# An antibody Fv against a Pirellulaceae carboxypeptidase regulatory-like domain-containing protein

Target sequence, possibly one domain of the protein: MRLPVQTALSLAFATVFICLTGCSGETMVPVTGVVTLDGKPVSGLEVNFEPTGDVADRATATGYTQEDGSFSLVYPGYKQGAPVGEYIVRIAGAESLDDGTKVRVPAKYNTESELKETVTSSDKEFTFDLESK

Starting Fv: VH: QITLKESGPTLVKPTQTLTLTCTFSGFSLTEPGRQVSWIRQPPGKALEWLASILLTNKKFYNPSLKSRLTVTKDTSKNQVVLTMTNMDPVDTATYYCARPDEGGLGYWGQGTLVTVSS VL: DIQMTQSPSSLSTSVGDRVTITCRASQDIIKFLAWYQQKPGKAPKLLIYDASSLQSGVASRFSGSGSGTDFTFTISSLQPEDVATYFCQQYYSSLMTFGQGTKLEIK

Structure prediction before any mutation:
Amino acid sequence: MRLPVQTALSLAFATVFICLTGCSGETMVPVTGVVTLDGKPVSGLEVNFEPTGDVADRATATGYTQEDGSFSLVYPGYKQGAPVGEYIVRIAGAESLDDGTKVRVPAKYNTESELKETVTSSDKEFTFDLESK
Amino acid sequence: QITLKESGPTLVKPTQTLTLTCTFSGFSLTEPGRQVSWIRQPPGKALEWLASILLTNKKFYNPSLKSRLTVTKDTSKNQVVLTMTNMDPVDTATYYCARPDEGGLGYWGQGTLVTVSS
Amino acid sequence: DIQMTQSPSSLSTSVGDRVTITCRASQDIIKFLAWYQQKPGKAPKLLIYDASSLQSGVASRFSGSGSGTDFTFTISSLQPEDVATYFCQQYYSSLMTFGQGTKLEIK
């Protein structure tokens, strides 16, 4: 209550200034999605959005799938989402399905991935329908 | 004023389960980008991260200790709880809870020394 | 698992001297590195984040530099109150890790 409004306004002003003057890569958007394997949700998979192109200062955003197959990305530095830009998506891990069956993600979605996605302010929800074969 | 404070037993016996509570104020885990991490430090040794819990209830664990660790939160009480099973004398350490500021862990509790001894 | 290696493990120098401590990551962590100061019986204090950004309220004699895998922490002119152990820490991964520390003493 006694926290100064000037402190809050100063932080907001500084944040806007930084974004306007130096945001080259810049806008972070919340990114979510769903992963299924052979039509079934798989929990515990690691979903990595690796930036492509000249990416000297851009990091991989990572998410982990929940029981319904959904994920949301986190970004290094305790941030959520990912910068707008181009990505190759790699999905890794082995996890039990609801019936106790173990599942492995094929290399064509991981080490040999060709999954390419573009994150924009409007294109930030992604579906990955993977096939075990 | 952002504060964190660890509470729990200071002496446990080998094989017992340790439960520590981090009580915090001046922020809420419902705020974007907020998380709480548990870090320990054996006397005279390096810091070792144990676990983190995020707003989304996503949890991360140190892989070498993952089978022994559980972290949970109670947002209505501003608390994060760490449980560590099968305690051993080598687990004697000061246990901290901490949260990030702009990039690093800017806010730390004072720490609580937990001694594991028969 | 990202391993952080600090050098040196201990350092003894004089008031007014320039102090340099290094930290090496086992893989590229870009700029997601922090430096902490810890005095006996106290929690760590954040000095530097994002490799080179000075935490609010921290004296300007402290600085950091580097990116990728090699990072440097500097005290431009050592003061008596700077006697402490210094740690680096990566937060590129959600599985954060710390260097083993550098104990700084005054001759």

The site comprises two target loops, one bearing D57 and A59 and the other P76, G77 and Y78, together with Y64 on a strand. Both antibody chains surround Y78, while CDR-L1 covers D57 and A59 and CDR-H2 rests on Y64. Binder residues carry the prefix VH or VL, and unprefixed residues belong to the target. Numbering is sequential along each chain rather than by an antibody scheme.

All structures and effects on binding are computational judgements of a predicted interface, not measurements. Each mutant is built on, and compared with, the best design so far, called the template.

## CDR-H3 and the Y78 loop

The first mutation, VH L105M, replaces a leucine lying against Y78. The model predicts that it leaves the interface about as strong, and the template stands. Methionine also meets Y78, so the two hydrophobic side chains appear interchangeable here.

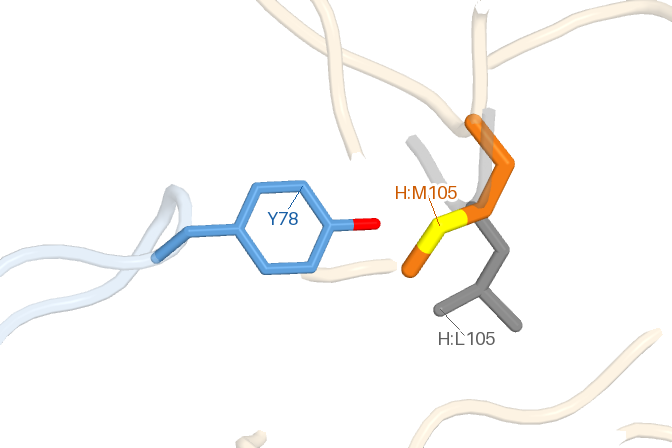
VH L105M beside Y78, with the old side chain gray, the new one orange and the target's residues blue. Each close-up shows one of several predicted models, with close polar atoms joined by dashes; the discussion ignores those that don't recur across predictions.

The next mutant pairs VH G103L, at a glycine grazing Y78, with VL I30K, at an isoleucine covering D57 and A59. Predicted affinity is neither gained nor lost, and neither mutation is kept. The leucine skims G77 and the lysine hydrogen-bonds to the A56 backbone. The pose shifts, gaining contacts that include a VL D50 salt bridge to K79, but losing the hydrogen bonds from VL Q89 to Y78 and VL Y91 to G77. These changes may cancel.

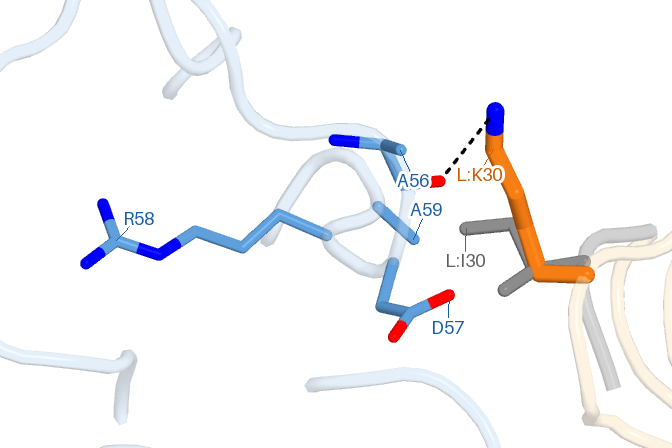
VL I30K with target A56, D57, R58 and A59.

VH G104L alters another glycine at the edge of Y78. In the model it seems favorable to binding, and this mutant becomes the template. The leucine packs against Y78 in place of VH L105, and in a shifted pose VH Q35 takes over the Y78 hydrogen bond from VL Q89. VH T56 also reaches Y64, and VL F32 reaches A59, so the benefit may owe as much to repositioning as to the leucine's own contact.

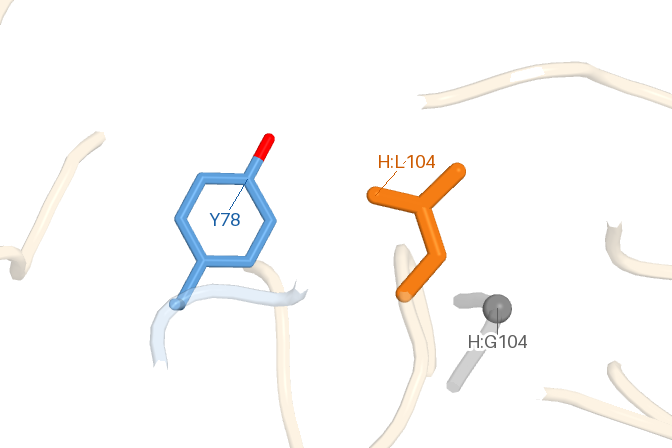
VH G104L with target Y78.

## The flanks of the loop

VL I30R and VL D50R replace, respectively, the isoleucine over D57 and A59 and the salt-bridge partner of K79. This mutant is predicted to bind far less tightly than the template and is set aside. It cannot be placed reliably on the target, so its contacts are unknown. Turning an attraction to K79 into a repulsion is a plausible cause, although the two mutations are not tested separately.

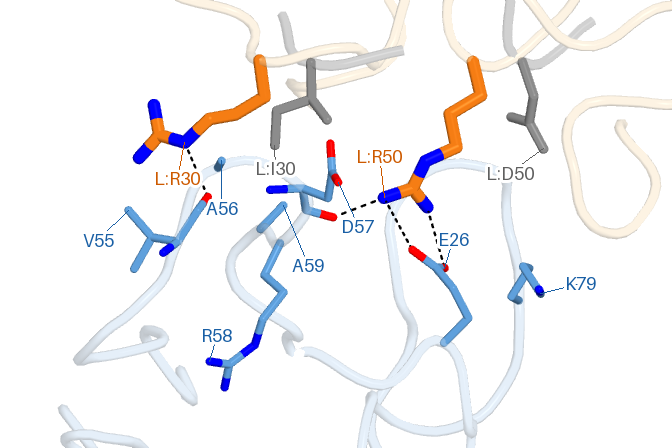
VL I30R and VL D50R with target residues including D57, A59 and K79.

VH G33A changes a glycine in marginal contact with Y78 and Q80, and VH L55W a leucine with no lasting target contact. Tighter binding is computed for the pair, and both are carried forward. Alanine now sits against Q80 and tryptophan against V74, while VH T56 leaves Y64. Each larger side chain probably fills unused space, but their shares of the gain are unresolved.

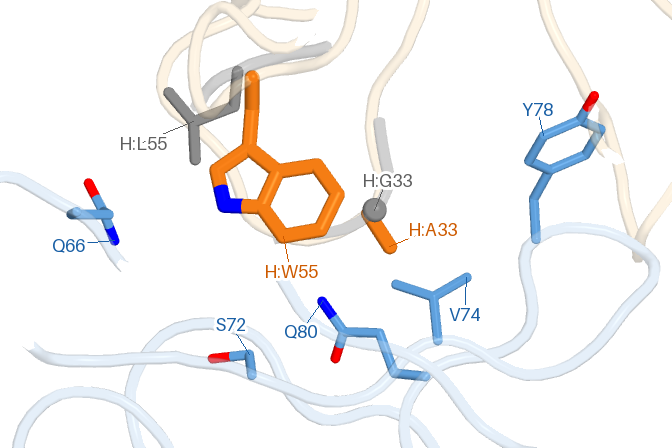
VH G33A and VH L55W with target Q66, S72, V74, Y78 and Q80, the old binder laid onto the new pose.

VL F32M and VL Y91Q remove two aromatic rings, the first contacting A59, Y75 and P76, the second P76 and G77. Modelled binding stays about level, and the template is unchanged. Methionine retains Y75 and P76, the glutamine's backbone bonds to that of G77, and VL M96 meets Y78 as VH Q35 loses its hydrogen bond there. A flexible hydrophobic side chain can apparently do much of the phenylalanine's work, at least in this pairing.

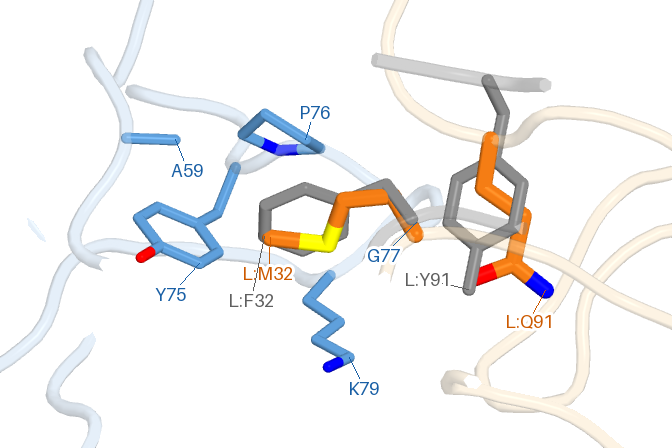
VL F32M and VL Y91Q with target A59, Y75, P76, G77 and K79.

VH L104G restores the original glycine and is accompanied by VL S94N. In the current template, neither outgoing residue holds a steady target contact. According to the model, the pair strengthens the interface, and both mutations enter the template. The glycine only brushes Y78 and the asparagine Y64, while VL Y91 moves from P76 to Y78 and VH Q35 loses its hydrogen bond. These contacts do not clearly explain the gain, but the once useful leucine may have become dispensable as its surroundings changed.

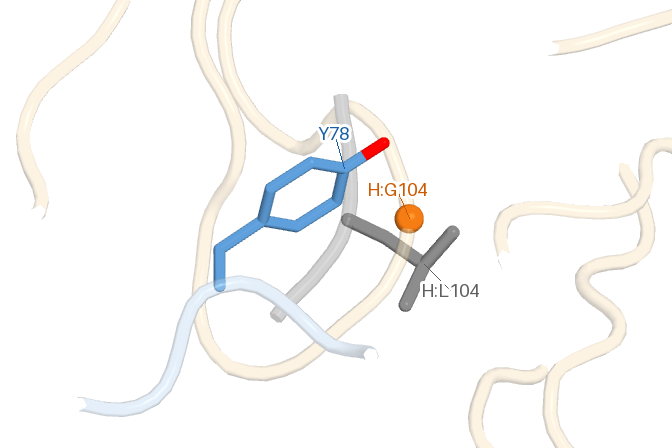
VH L104G with target Y78.

## CDR-L1 and the heavy-chain rim

VL F32D puts a carboxylate where phenylalanine spans A59, Y75 and P76. As a result, a great deal of predicted affinity is lost, and the phenylalanine stays. No dependable pose emerges. A short, charged side chain is presumably costly to bury against this largely nonpolar patch and too small to cover it.

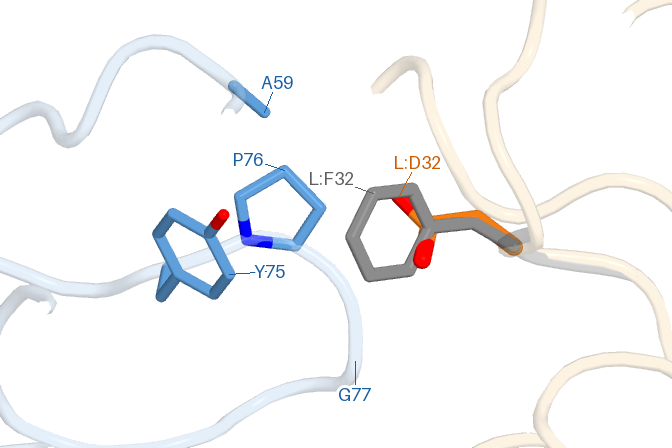
VL F32D laid onto the template's pose, with target A59, Y75, P76 and G77.

VH P32T and VH K58D alter a proline touching Q80 and a lysine lying along Y64. Together they appear unfavorable to modelled binding and are not retained. Threonine keeps the Q80 contact, whereas aspartate leaves Y64 and hydrogen-bonds to Q66. Some packing is gained elsewhere, but VL F32 loses Y75. Removing the lysine's long aliphatic stem from Y64 may be the cost, though loss of the proline's rigidity could also contribute.

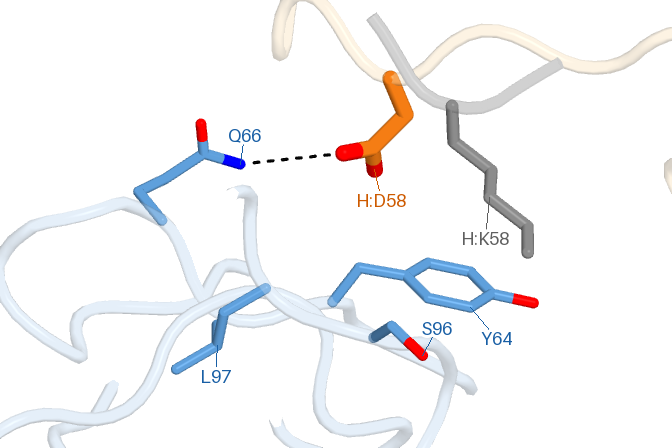
VH K58D with target Y64, Q66, S96 and L97.

VH E102D shortens a glutamate on the fringe of G77 and K79, while VL I30Y replaces the isoleucine on D57 and A59. The mutant is expected to bind less tightly than the template, which is kept. Aspartate remains peripheral, and tyrosine contacts D57 but not A59. The ring may fit this loop less well, although packing is gained on G77 and P76 and neither mutation is isolated.

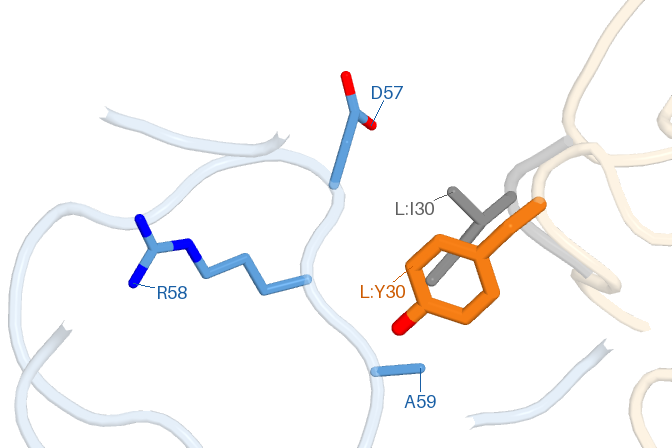
VL I30Y with target D57, R58 and A59.

VL F32G removes the side chain that lies across A59, Y75 and P76. The computed result is much weaker binding, and the mutation is dropped. Glycine makes no persistent contact with the target. Since no charge is introduced, the comparison with aspartate and methionine suggests that this position needs hydrophobic bulk.

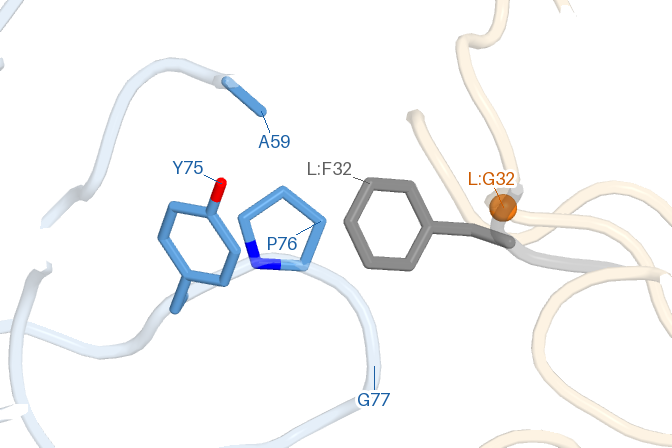
VL F32G with target A59, Y75, P76 and G77.

## CDR-L3 and the target's strands

VL Y91A truncates a tyrosine resting on G77 and Y78. Predicted binding rises, and the mutant becomes the template. Alanine still touches Y78, and the backbones of both VL A91 and VH G103 now hydrogen-bond to the G77 backbone. VL Q89 regains its bond to Y78 and VH T56 meets Q66, while VH Q35 leaves Y78. The smaller side chain probably lets the target loop settle between the chains. The bond from VL position 91 is unlikely to be the whole reason, since glutamine and the starting tyrosine also form it.

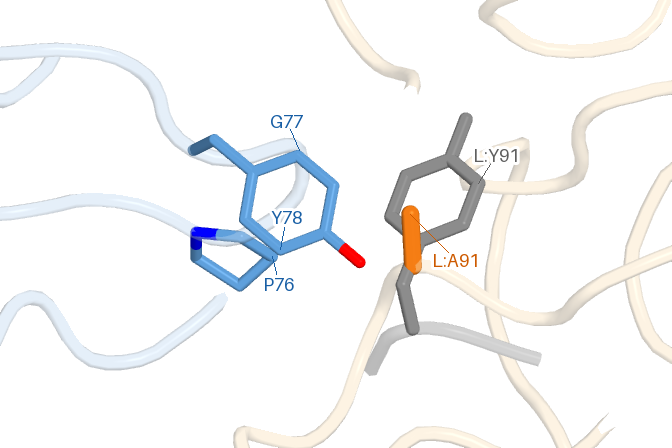
VL Y91A with target P76, G77 and Y78.

VH K58H and VH F60L change two residues that both press on Y64. The model indicates a weaker interface, so neither is adopted. Histidine maintains its contact, but leucine scarcely reaches the ring. VH E102 meets K79, and VL K31 also comes close to that like-charged lysine. Poorer coverage of Y64 is a likely cause, perhaps compounded by repulsion.

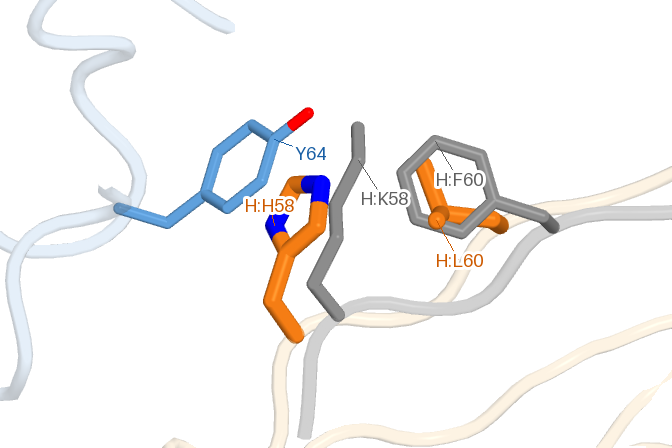
VH K58H and VH F60L with target Y64.

VH W55Y replaces the tryptophan over S72 and V74, and VL Y92I the tyrosine on P76. The pair seems inconsequential for predicted binding and is not carried forward. The new tyrosine contacts Q66 and hydrogen-bonds to the S72 backbone, possibly making up for the lost V74 contact, while isoleucine preserves the packing on P76. VL K31 again approaches K79, which suggests that this proximity alone is tolerable.

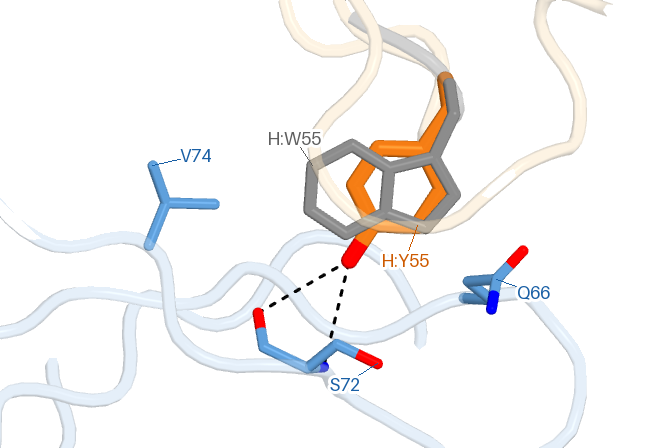
VH W55Y with target Q66, S72 and V74.

VH F60Y adds a hydroxyl to the ring against Y64, and VL I30Q places an amide where isoleucine covers D57 and A59. Computed affinity shows no clear gain or loss, and the template remains. Tyrosine both packs against Y64 and hydrogen-bonds to it, while glutamine touches D57 and bonds to the R58 backbone. The new bonds may do little more than replace those the polar groups would make with water.

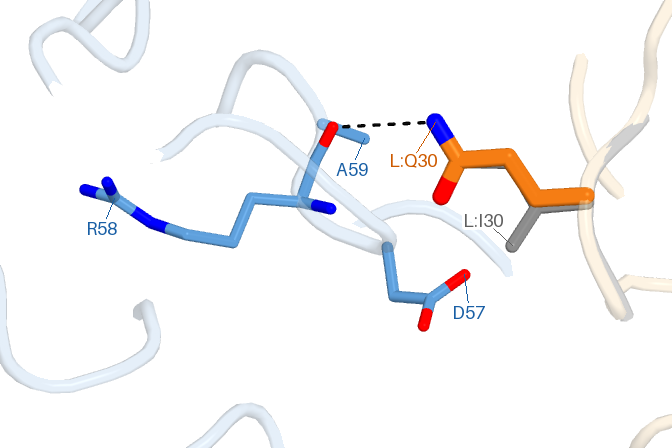
VL I30Q with target D57, R58 and A59.

## The interface as a whole

The best design of the series carries VH G33A, VH L55W, VL Y91A and VL S94N, with VH position 104 back at glycine. It is predicted to bind far better than the starting Fv, and its interface is modelled with confidence.

Final Fv: VH: QITLKESGPTLVKPTQTLTLTCTFSGFSLTEPARQVSWIRQPPGKALEWLASILWTNKKFYNPSLKSRLTVTKDTSKNQVVLTMTNMDPVDTATYYCARPDEGGLGYWGQGTLVTVSS VL: DIQMTQSPSSLSTSVGDRVTITCRASQDIIKFLAWYQQKPGKAPKLLIYDASSLQSGVASRFSGSGSGTDFTFTISSLQPEDVATYFCQQAYSNLMTFGQGTKLEIK

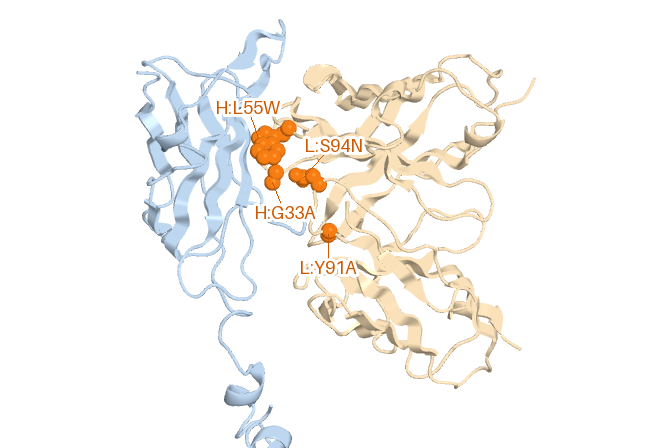
The final complex, with the target pale blue, the binder pale orange and side chains that differ from the start as orange spheres.

The predictions favor a binder that encloses the loop from Y75 to Q80. This calls for a large hydrophobic side chain at VL 32 and a small one at VL 91, with backbone hydrogen bonds to G77 from both chains. VH P100, VL M96 and the amide of VL Q89 surround Y78, VL D50 pairs with K79, and tyrosine or isoleucine at VL 92 covers P76. On the evidence of paired mutations, the favored periphery has alanine at VH 33 against Q80, an aromatic residue at VH 55 near S72 and V74, and lysine at VH 58 with an aromatic ring at VH 60 against Y64.

The predictions argue most clearly against glycine or aspartate at VL 32, and against arginines at VL 30 and VL 50 together. They also disfavor the pairs that reduce packing on Y64, and VL I30Y combined with VH E102D. Extra hydrogen bonds at the rim bring no evident predicted gain, so close packing around the central loop and on Y64 appears to be the better priority.